# Side-chain swaps in a minibinder against a Bacillota methyltransferase

The surface this binder covers consists of a largely polar stretch of helix, the loop that follows it, and a few nearby loop residues. It belongs to methylated-DNA--[protein]-cysteine S-methyltransferase, a DNA repair protein, here from Bacillota.

Target sequence: MTKRLSFIKIPRGTLAAVWSGQGLYELTFPYGSLEEARTRLTTVGLMGADLNEQQQEWQQQLLDQLDAYFAGIPTAFAVPVDWSGYTDFRRQALEFTASIPYGQVATYGGIAAAIGHPGAARAIGGAMHANRTPIVVPCHRVVGSDGSLTGFGGGLILKQELLAIEKK

The starting minibinder, 75 residues long: SVEEQEEELRRLMEEVETPEEIALLSEYVAKWLKLKRSPLSEEEKEREFRRLVREYRRELRRARRRRRRRRRRRR

This is the structural model for those sequences.
Amino acid sequence: MTKRLSFIKIPRGTLAAVWSGQGLYELTFPYGSLEEARTRLTTVGLMGADLNEQQQEWQQQLLDQLDAYFAGIPTAFAVPVDWSGYTDFRRQALEFTASIPYGQVATYGGIAAAIGHPGAARAIGGAMHANRTPIVVPCHRVVGSDGSLTGFGGGLILKQELLAIEKK
Amino acid sequence: SVEEQEEELRRLMEEVETPEEIALLSEYVAKWLKLKRSPLSEEEKEREFRRLVREYRRELRRARRRRRRRRRRRR
Repeated sequence: MTKRLSFIKIPRGTLAAVWSGQGLYELTFPYGSLEEARTRLTTVGLMGADLNEQQQEWQQQLLDQLDAYFAGIPTAFAVPVDWSGYTDFRRQALEFTASIPYGQVATYGGIAAAIGHPGAARAIGGAMHANRTPIVVPCHRVVGSDGSLTGFGGGLILKQELLAIEKK
Repeated sequence: SVEEQEEELRRLMEEVETPEEIALLSEYVAKWLKLKRSPLSEEEKEREFRRLVREYRRELRRARRRRRRRRRRRR
């Protein structure tokens, strides 16, 4: 299964996206250049991409959705996510996270309880850090019960930026 | 233009009062994004955008009326 690299340019910056036959496999945050975005990918063996027709449609959908999102418009992401390679626990945590509505948050402990693992808040944090597709799977909406912003792979400043976009 | 439409959607977002209203607006944002990708002319897209905003405002008023009636019955 060959994964394909593409880039998404919006006013906020450039994101790198990795597509599989199942959907979005990896997405970076926006950076100042294509080169910077590419260096943040964890997927290896990528080639500059000839996306197939389905992937081109997904790419265009994601571009439009990211552009609207960073413009402060309440946006739901519609591209399918490729969940392969996650453990069952991490997939359950991330699928639950994908359901958190725009402008709302959930706690690590709340997610742990919701997926049948009460007391596993720290492990939920590990799942959020392992999220290959941030923004689309909104790990920034997962916070500590005291409001702390740990467990986010993009750093505290970026998590604060994303939460601020979603507030009025 | 698309920029003007974005600005109007941002103004609508500033007016929402509840999570239910954010969810309603998000439904219409999804319709707008589909409209942007459609093969319609720019004139047709602008006409459809105005129709979407009118529909959104109608549904918003209905939601607010339901909320007021529920609050009166509890009092």

Every structure and binding effect described here comes from computation, and none is measured.

At the start, the binder's first helix lays Glu6 and Leu9 against target Ile73 and Met13 against target Pro74. Its second helix meets the same pair through Leu25, Val29 and Trp32, while binder Leu33 and Arg37 reach the target helix. Each trial applies one or two swaps to the reference, meaning the best design so far, and swaps always name binder residues.

## Trial 1: Met13→Ala/Ile22→Thr

Met13→Ala/Ile22→Thr is expected to improve binding greatly. On the first helix, Ala13 keeps methionine's contact with target Pro74 using a much shorter side chain. On the second, Thr22 stays against target Tyr102 and also reaches Pro74. Less bulk may let the helices settle more closely around the loop, although neither swap can be credited alone. This design becomes the reference.

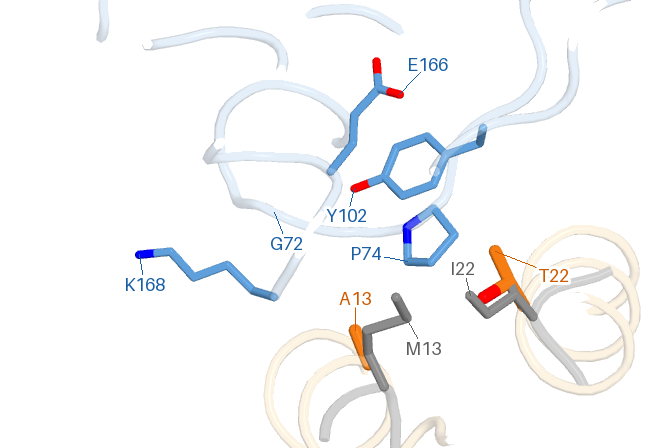
Met13→Ala/Ile22→Thr near target Pro74, Tyr102 and Lys168, with old side chains in gray, new ones in orange and target residues in blue. Dashes in these pictures mark polar contacts in a single prediction; the text follows the consensus of the predictions, so the two can differ.

## Trial 2: Ser26→Ala

Ser26→Ala may leave the binder about as potent as the reference in predicted binding. Either side chain on the second helix rests against target Pro74, which suggests that the serine hydroxyl contributes little. The reference keeps Ser26.

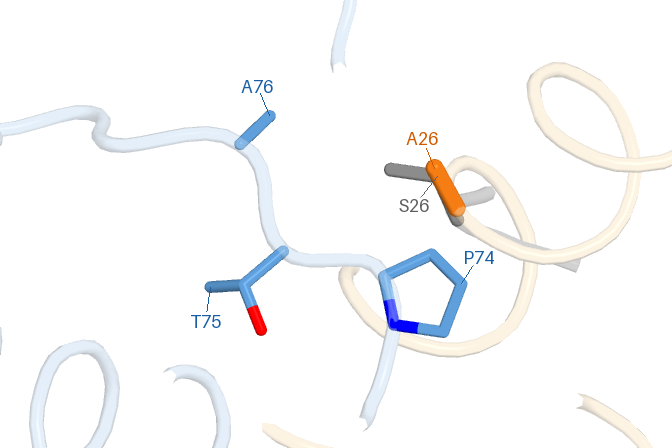
Ser26→Ala beside target Pro74, Thr75 and Ala76.

## Trial 3: Ala13→Trp

Ala13→Trp weakens predicted binding. The indole retains the contact with target Pro74 and extends to Tyr102 and Lys168, while binder Arg10 and Trp32 pick up target Gly72 and Ile73, respectively. However, binder Thr22 and Ser26 both lose Pro74. A large ring here may wedge part of the second helix away from the loop, so touching more of the target need not mean fitting it better. Ala13 stays.

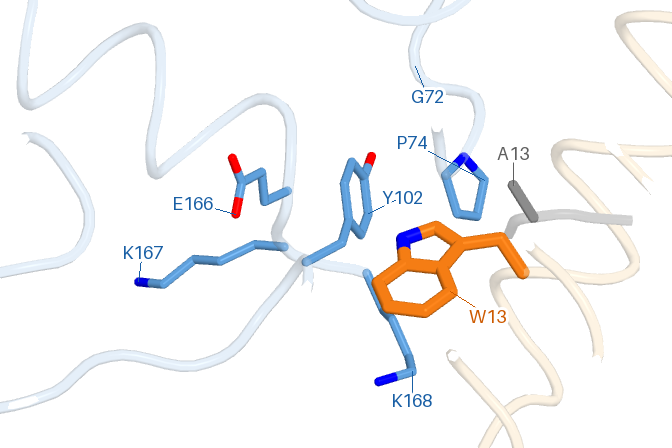
Ala13→Trp among target Gly72, Pro74, Tyr102 and Lys168.

## Trial 4: Arg10→Gln/Lys36→Arg

Predicted binding by the Arg10→Gln/Lys36→Arg variant trails far behind that of the reference. Beforehand, Arg10 on the first helix only grazes target Ala71 and Ile73, and Lys36 on the second forms a salt bridge with target Asp64. The variant cannot be placed reliably on the target, so its contacts are unknown. Glutamine removes a positive charge and arginine reshapes one, and either could be responsible. Both swaps are dropped.

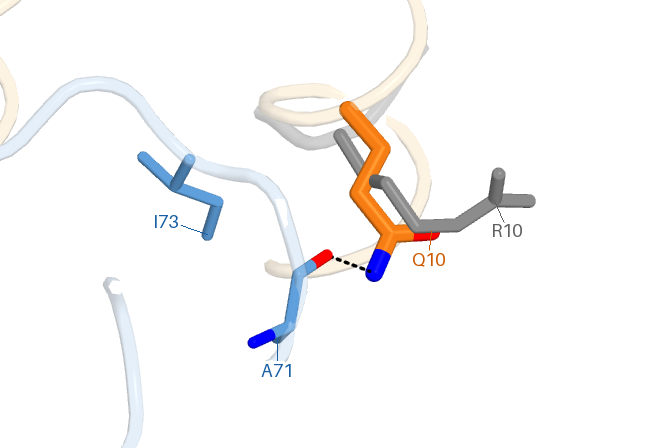
Arg10→Gln next to target Ala71 and Ile73.

## Trial 5: Arg10→Glu/Arg37→Met

Arg10→Glu/Arg37→Met is expected to weaken binding sharply. It reverses the charge beside target Ala71 and Ile73 and replaces the arginine that lies against target Gln61. No dependable bound arrangement emerges. Both swaps make the binder less positive near a target helix carrying Asp64 and Asp67, which could be unfavorable. Losing Arg10 is common to this trial and the previous one, but neither isolates it. The reference stands.

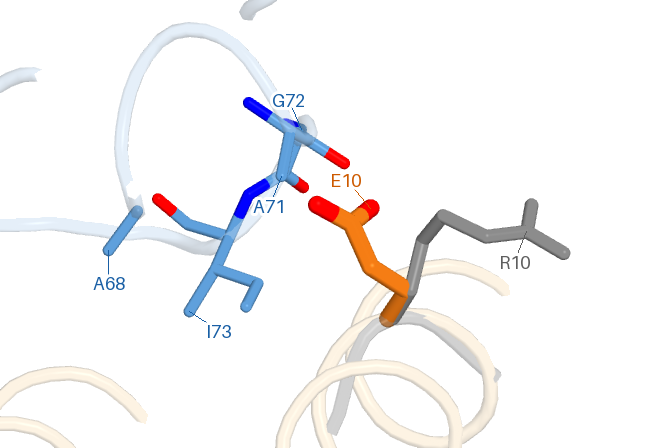
Arg10→Glu near target Ala68, Ala71, Gly72 and Ile73, with the variant laid onto the earlier design's pose.

## Trial 6: Leu33→Ser

Leu33→Ser may make the binder far less potent than the reference, according to the prediction. Leucine on the second helix lies across target Asp64 and Gln65, whereas the serine variant has no trustworthy placement. Even polar residues offer carbon atoms for a hydrophobic side chain to cover, and serine is probably too short to do so. It also favors helices less than leucine does. Leu33 is retained.

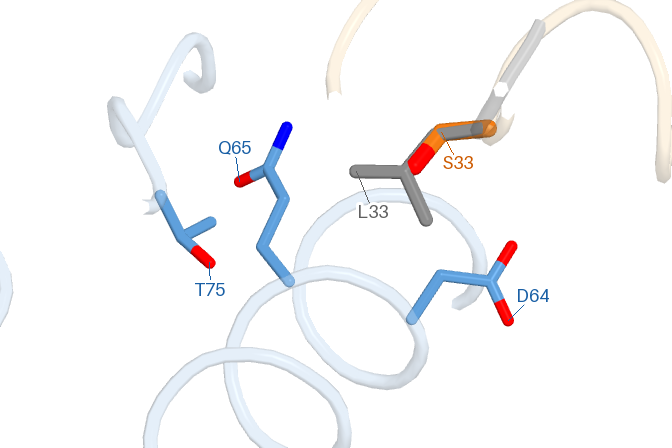
Leu33→Ser near target Asp64, Gln65 and Thr75, with the variant superimposed on the earlier design's pose.

## Trial 7: Glu6→Asn

Glu6→Asn has essentially no effect on predicted binding. Glu6, early in the first helix, leans on target Ile73 but puts its negative charge close to target Asp67. Asparagine removes that repulsion, yet only brushes Ile73. The electrostatic relief and the poorer packing may roughly cancel, and the swap is not kept.

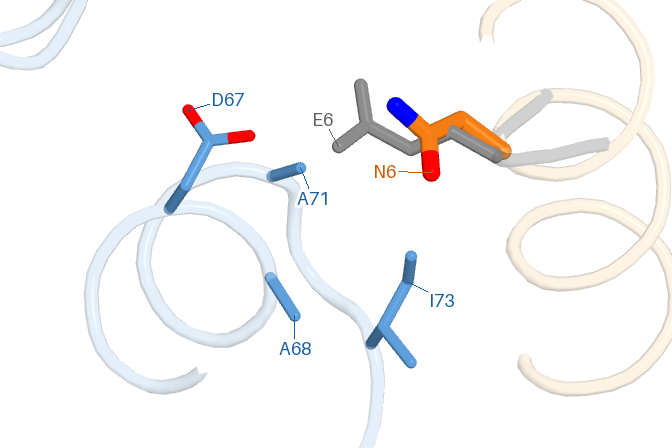
Glu6→Asn alongside target Asp67, Ala68, Ala71 and Ile73.

## Trial 8: Ser26→Tyr

Computed binding by the Ser26→Tyr variant falls far short of the reference's. Where serine meets only target Pro74, tyrosine spreads over Pro74, Thr75, Ala76 and Tyr102 and hydrogen bonds to the Tyr102 backbone. Binder Arg10 gains target Gly72 and binder Trp32 gains target Ile73, but binder Thr22 loses both Pro74 and Tyr102. As with tryptophan at position 13, the ring seems to win its contacts by displacing a neighbor. It is not carried forward.

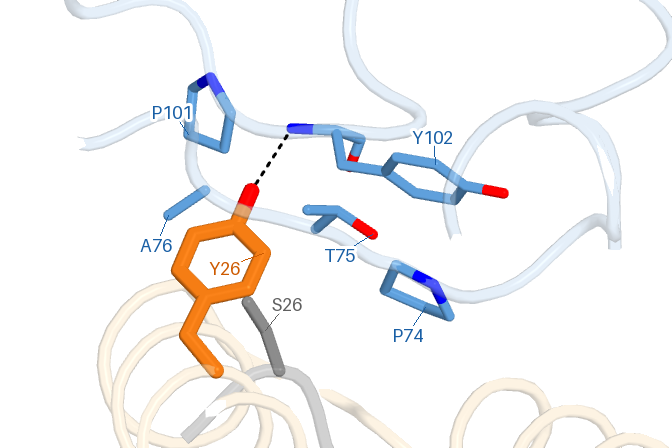
Ser26→Tyr with target Pro74, Thr75, Ala76 and Tyr102.

## Trial 9: Glu14→Tyr/Leu25→Phe

Glu14→Tyr/Leu25→Phe is expected to weaken binding severely. In the reference, Glu14 on the first helix makes glancing contact with target Lys168, and Leu25 on the second sits against target Pro74. With both aromatics present, the binder's position is too uncertain to interpret, and this trial alone cannot separate their effects. Neither is adopted.

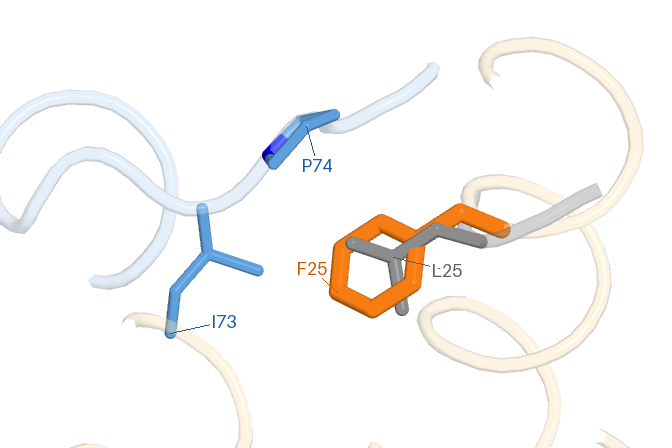
The Leu25→Phe swap of this pair, beside target Ile73 and Pro74.

## Trial 10: Leu25→Phe

Leu25→Phe alone may render the binder much less potent than the reference in modelled binding. Phenylalanine still meets target Pro74, but binder Thr22 and Ser26 lose it, while binder Pro19 comes against target Gln104. The broader, stiffer side chain plausibly tilts the second helix on the loop. This swap could account for the previous result by itself, leaving the effect of Glu14→Tyr unknown. Leu25 stays.

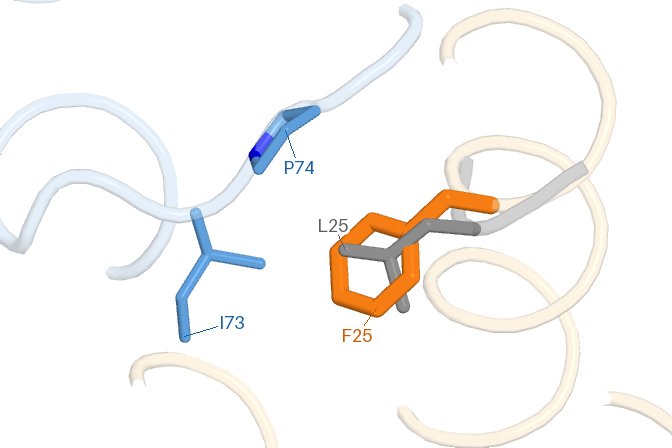
Leu25→Phe on its own, beside target Ile73 and Pro74.

## Trial 11: Leu24→Ala/Ser26→Ala

Leu24→Ala/Ser26→Ala weakens computed binding. Position 24 has no consistent target contact with either side chain, position 26 keeps target Pro74, and binder Pro19 gains target Gln104. Since Ser26→Ala alone is neutral, suspicion falls on Leu24→Ala or the combination. The contacts do not explain the loss, though Leu24 might support the binder's own fold. The reference is unchanged.

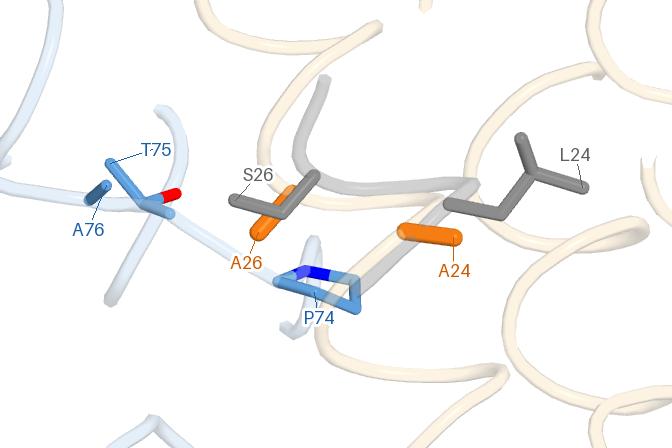
Leu24→Ala/Ser26→Ala with target Pro74, Thr75 and Ala76.

## Trial 12: Leu33→Tyr

Predicted binding by the Leu33→Tyr variant resembles that of the reference. Tyrosine keeps target Asp64, trades Gln65 for Asp67 and Ala68, and hydrogen bonds to Asp67 and the Ala68 backbone. Farther off, binder Pro19 meets target Pro101, and binder Ser26 hydrogen bonds to the backbone of target Ala76.

Binder Glu6 also escapes the charge of target Asp67, but binder Leu9 loses target Ile73 and binder Thr22 loses target Tyr102. This looks like a different seating whose gains and losses balance. The reference keeps leucine.

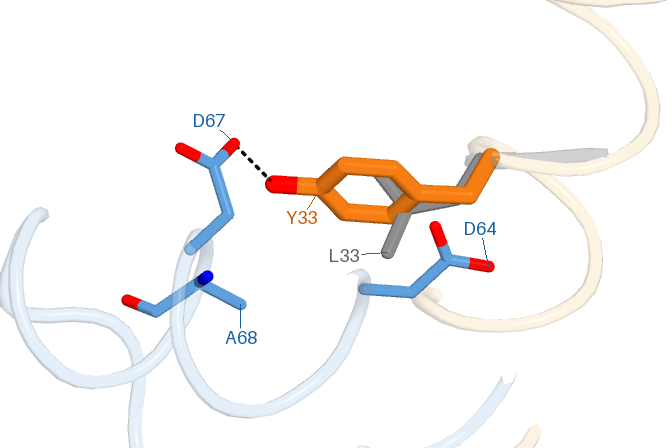
Leu33→Tyr near target Asp64, Asp67 and Ala68, with the old binder laid onto the new pose.

## Trial 13: Pro19→Leu

Pro19→Leu is expected to weaken binding. Proline, near the start of the second helix, only skims target Gln104, and leucine makes fuller contact with it, so the contacts offer no explanation. Proline often suits the first turn of a helix, and that structural role may outweigh the added packing. Pro19 remains.

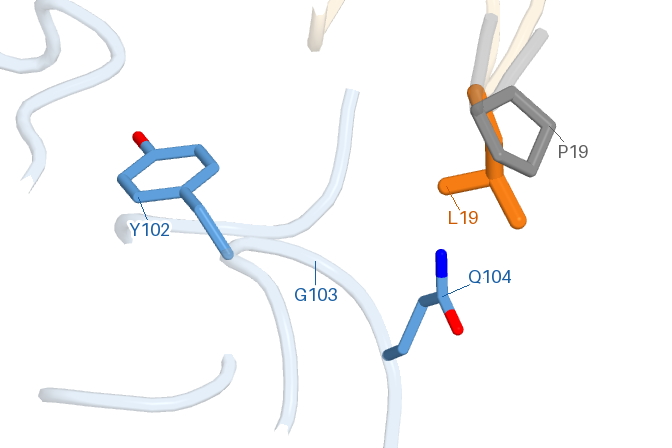
Pro19→Leu next to target Tyr102, Gly103 and Gln104.

## Trial 14: Arg37→Pro

Arg37→Pro may leave the binder far less potent than the reference, going by the prediction. Arginine lies against target Gln61, while proline finds no lasting partner. Proline also lacks the amide hydrogen needed for helical hydrogen bonding, so this far into the second helix it probably distorts the backbone as well. The swap is discarded.

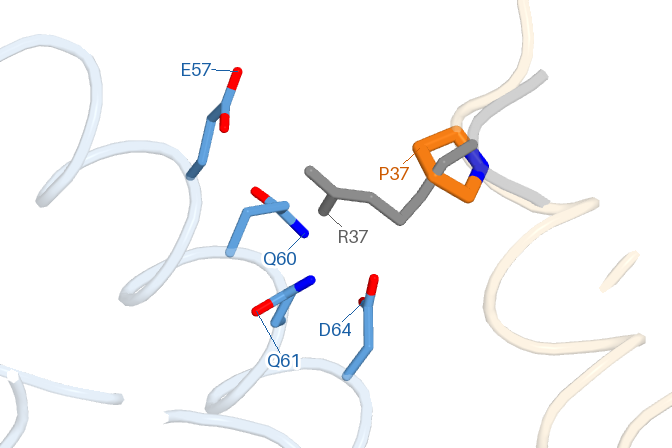
Arg37→Pro opposite target Glu57, Gln60, Gln61 and Asp64.

## Trial 15: Glu6→His

Glu6→His improves predicted binding. Histidine keeps the contact with target Ile73 and rests against target Asp67 without glutamate's repelling charge, although binder Leu33 loses target Gln65. Asparagine also removes the charge but brings no gain, so the benefit probably requires both relieving the repulsion and staying against Ile73. The His6 design becomes the reference.

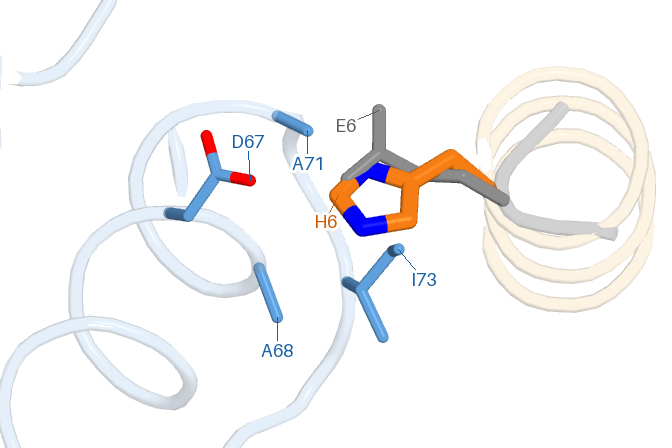
Glu6→His alongside target Asp67, Ala68, Ala71 and Ile73.

## Trial 16: Ser26→Val

Modelled binding by the Ser26→Val variant surpasses that of the reference. In the His6 design, serine only lightly touches target Pro74, Thr75 and Ala76, whereas valine settles against Pro74 and Ala76. Binder Trp32 gains target Ile73 and binder Leu33 recovers target Gln65, while binder His6 loses target Asp67 and binder Thr22 loses target Pro74 and Tyr102.

Valine plausibly fills a space that alanine underfills and tyrosine overfills, though those two were tried with Glu6 present. Thr22 loses the same contacts here as with tyrosine, so that loss alone cannot explain tyrosine's result. Val26 is kept.

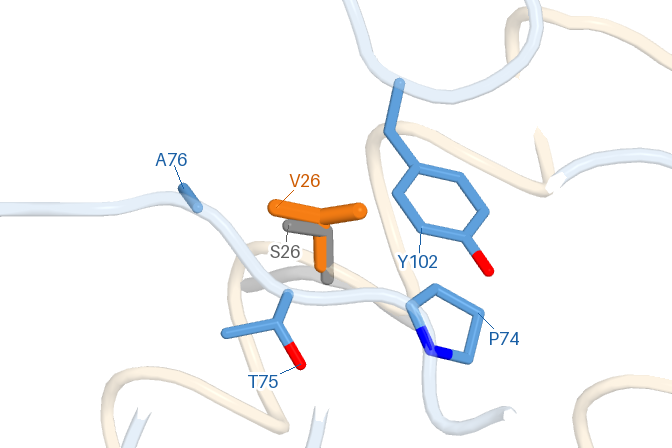
Ser26→Val with target Pro74, Thr75, Ala76 and Tyr102.

## The resulting design: Glu6→His/Met13→Ala/Ile22→Thr/Ser26→Val

The design from trial 16 is the best overall, with a confidently modelled interface and far better predicted binding than the start.

Final sequence: SVEEQHEELRRLAEEVETPEETALLVEYVAKWLKLKRSPLSEEEKEREFRRLVREYRRELRRARRRRRRRRRRRR

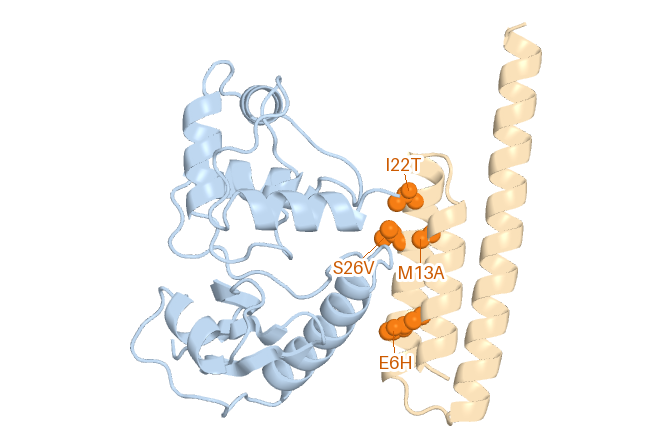
The whole final complex, with the target in pale blue, the binder in pale orange and side chains that differ from the start as orange spheres.

## What this target wants from a binder

The predictions favor a close, mostly nonpolar fit around target Ile73 and Pro74. Binder His6, Leu9 and Trp32 cover Ile73, binder Ala13, Leu25 and Val26 surround Pro74, and binder Val29 spans both. Position 6 does best with a side chain that reaches Ile73 without bringing negative charge to target Asp67, and position 26 with a compact, branched hydrophobe. The smaller Ala13 and Thr22 are favored as a pair.

Along the target helix, binder position 33 appears to need bulk against Asp64, from either leucine or tyrosine. In the final model, binder Arg37 meets target Gln61, binder Arg10 hydrogen bonds to the backbone of target Ala71, and binder Val16 makes a backbone hydrogen bond to target Lys168. Keeping the binder's Arg10, Lys36 and Arg37 is prudent, although the evidence comes from paired swaps and a proline.

The predictions disfavor the aromatic rings tried at binder positions 13, 25 and 26, serine at 33 and proline at 37. They also argue for leaving Pro19 and probably Leu24 alone, even though these binder residues have little contact with the target.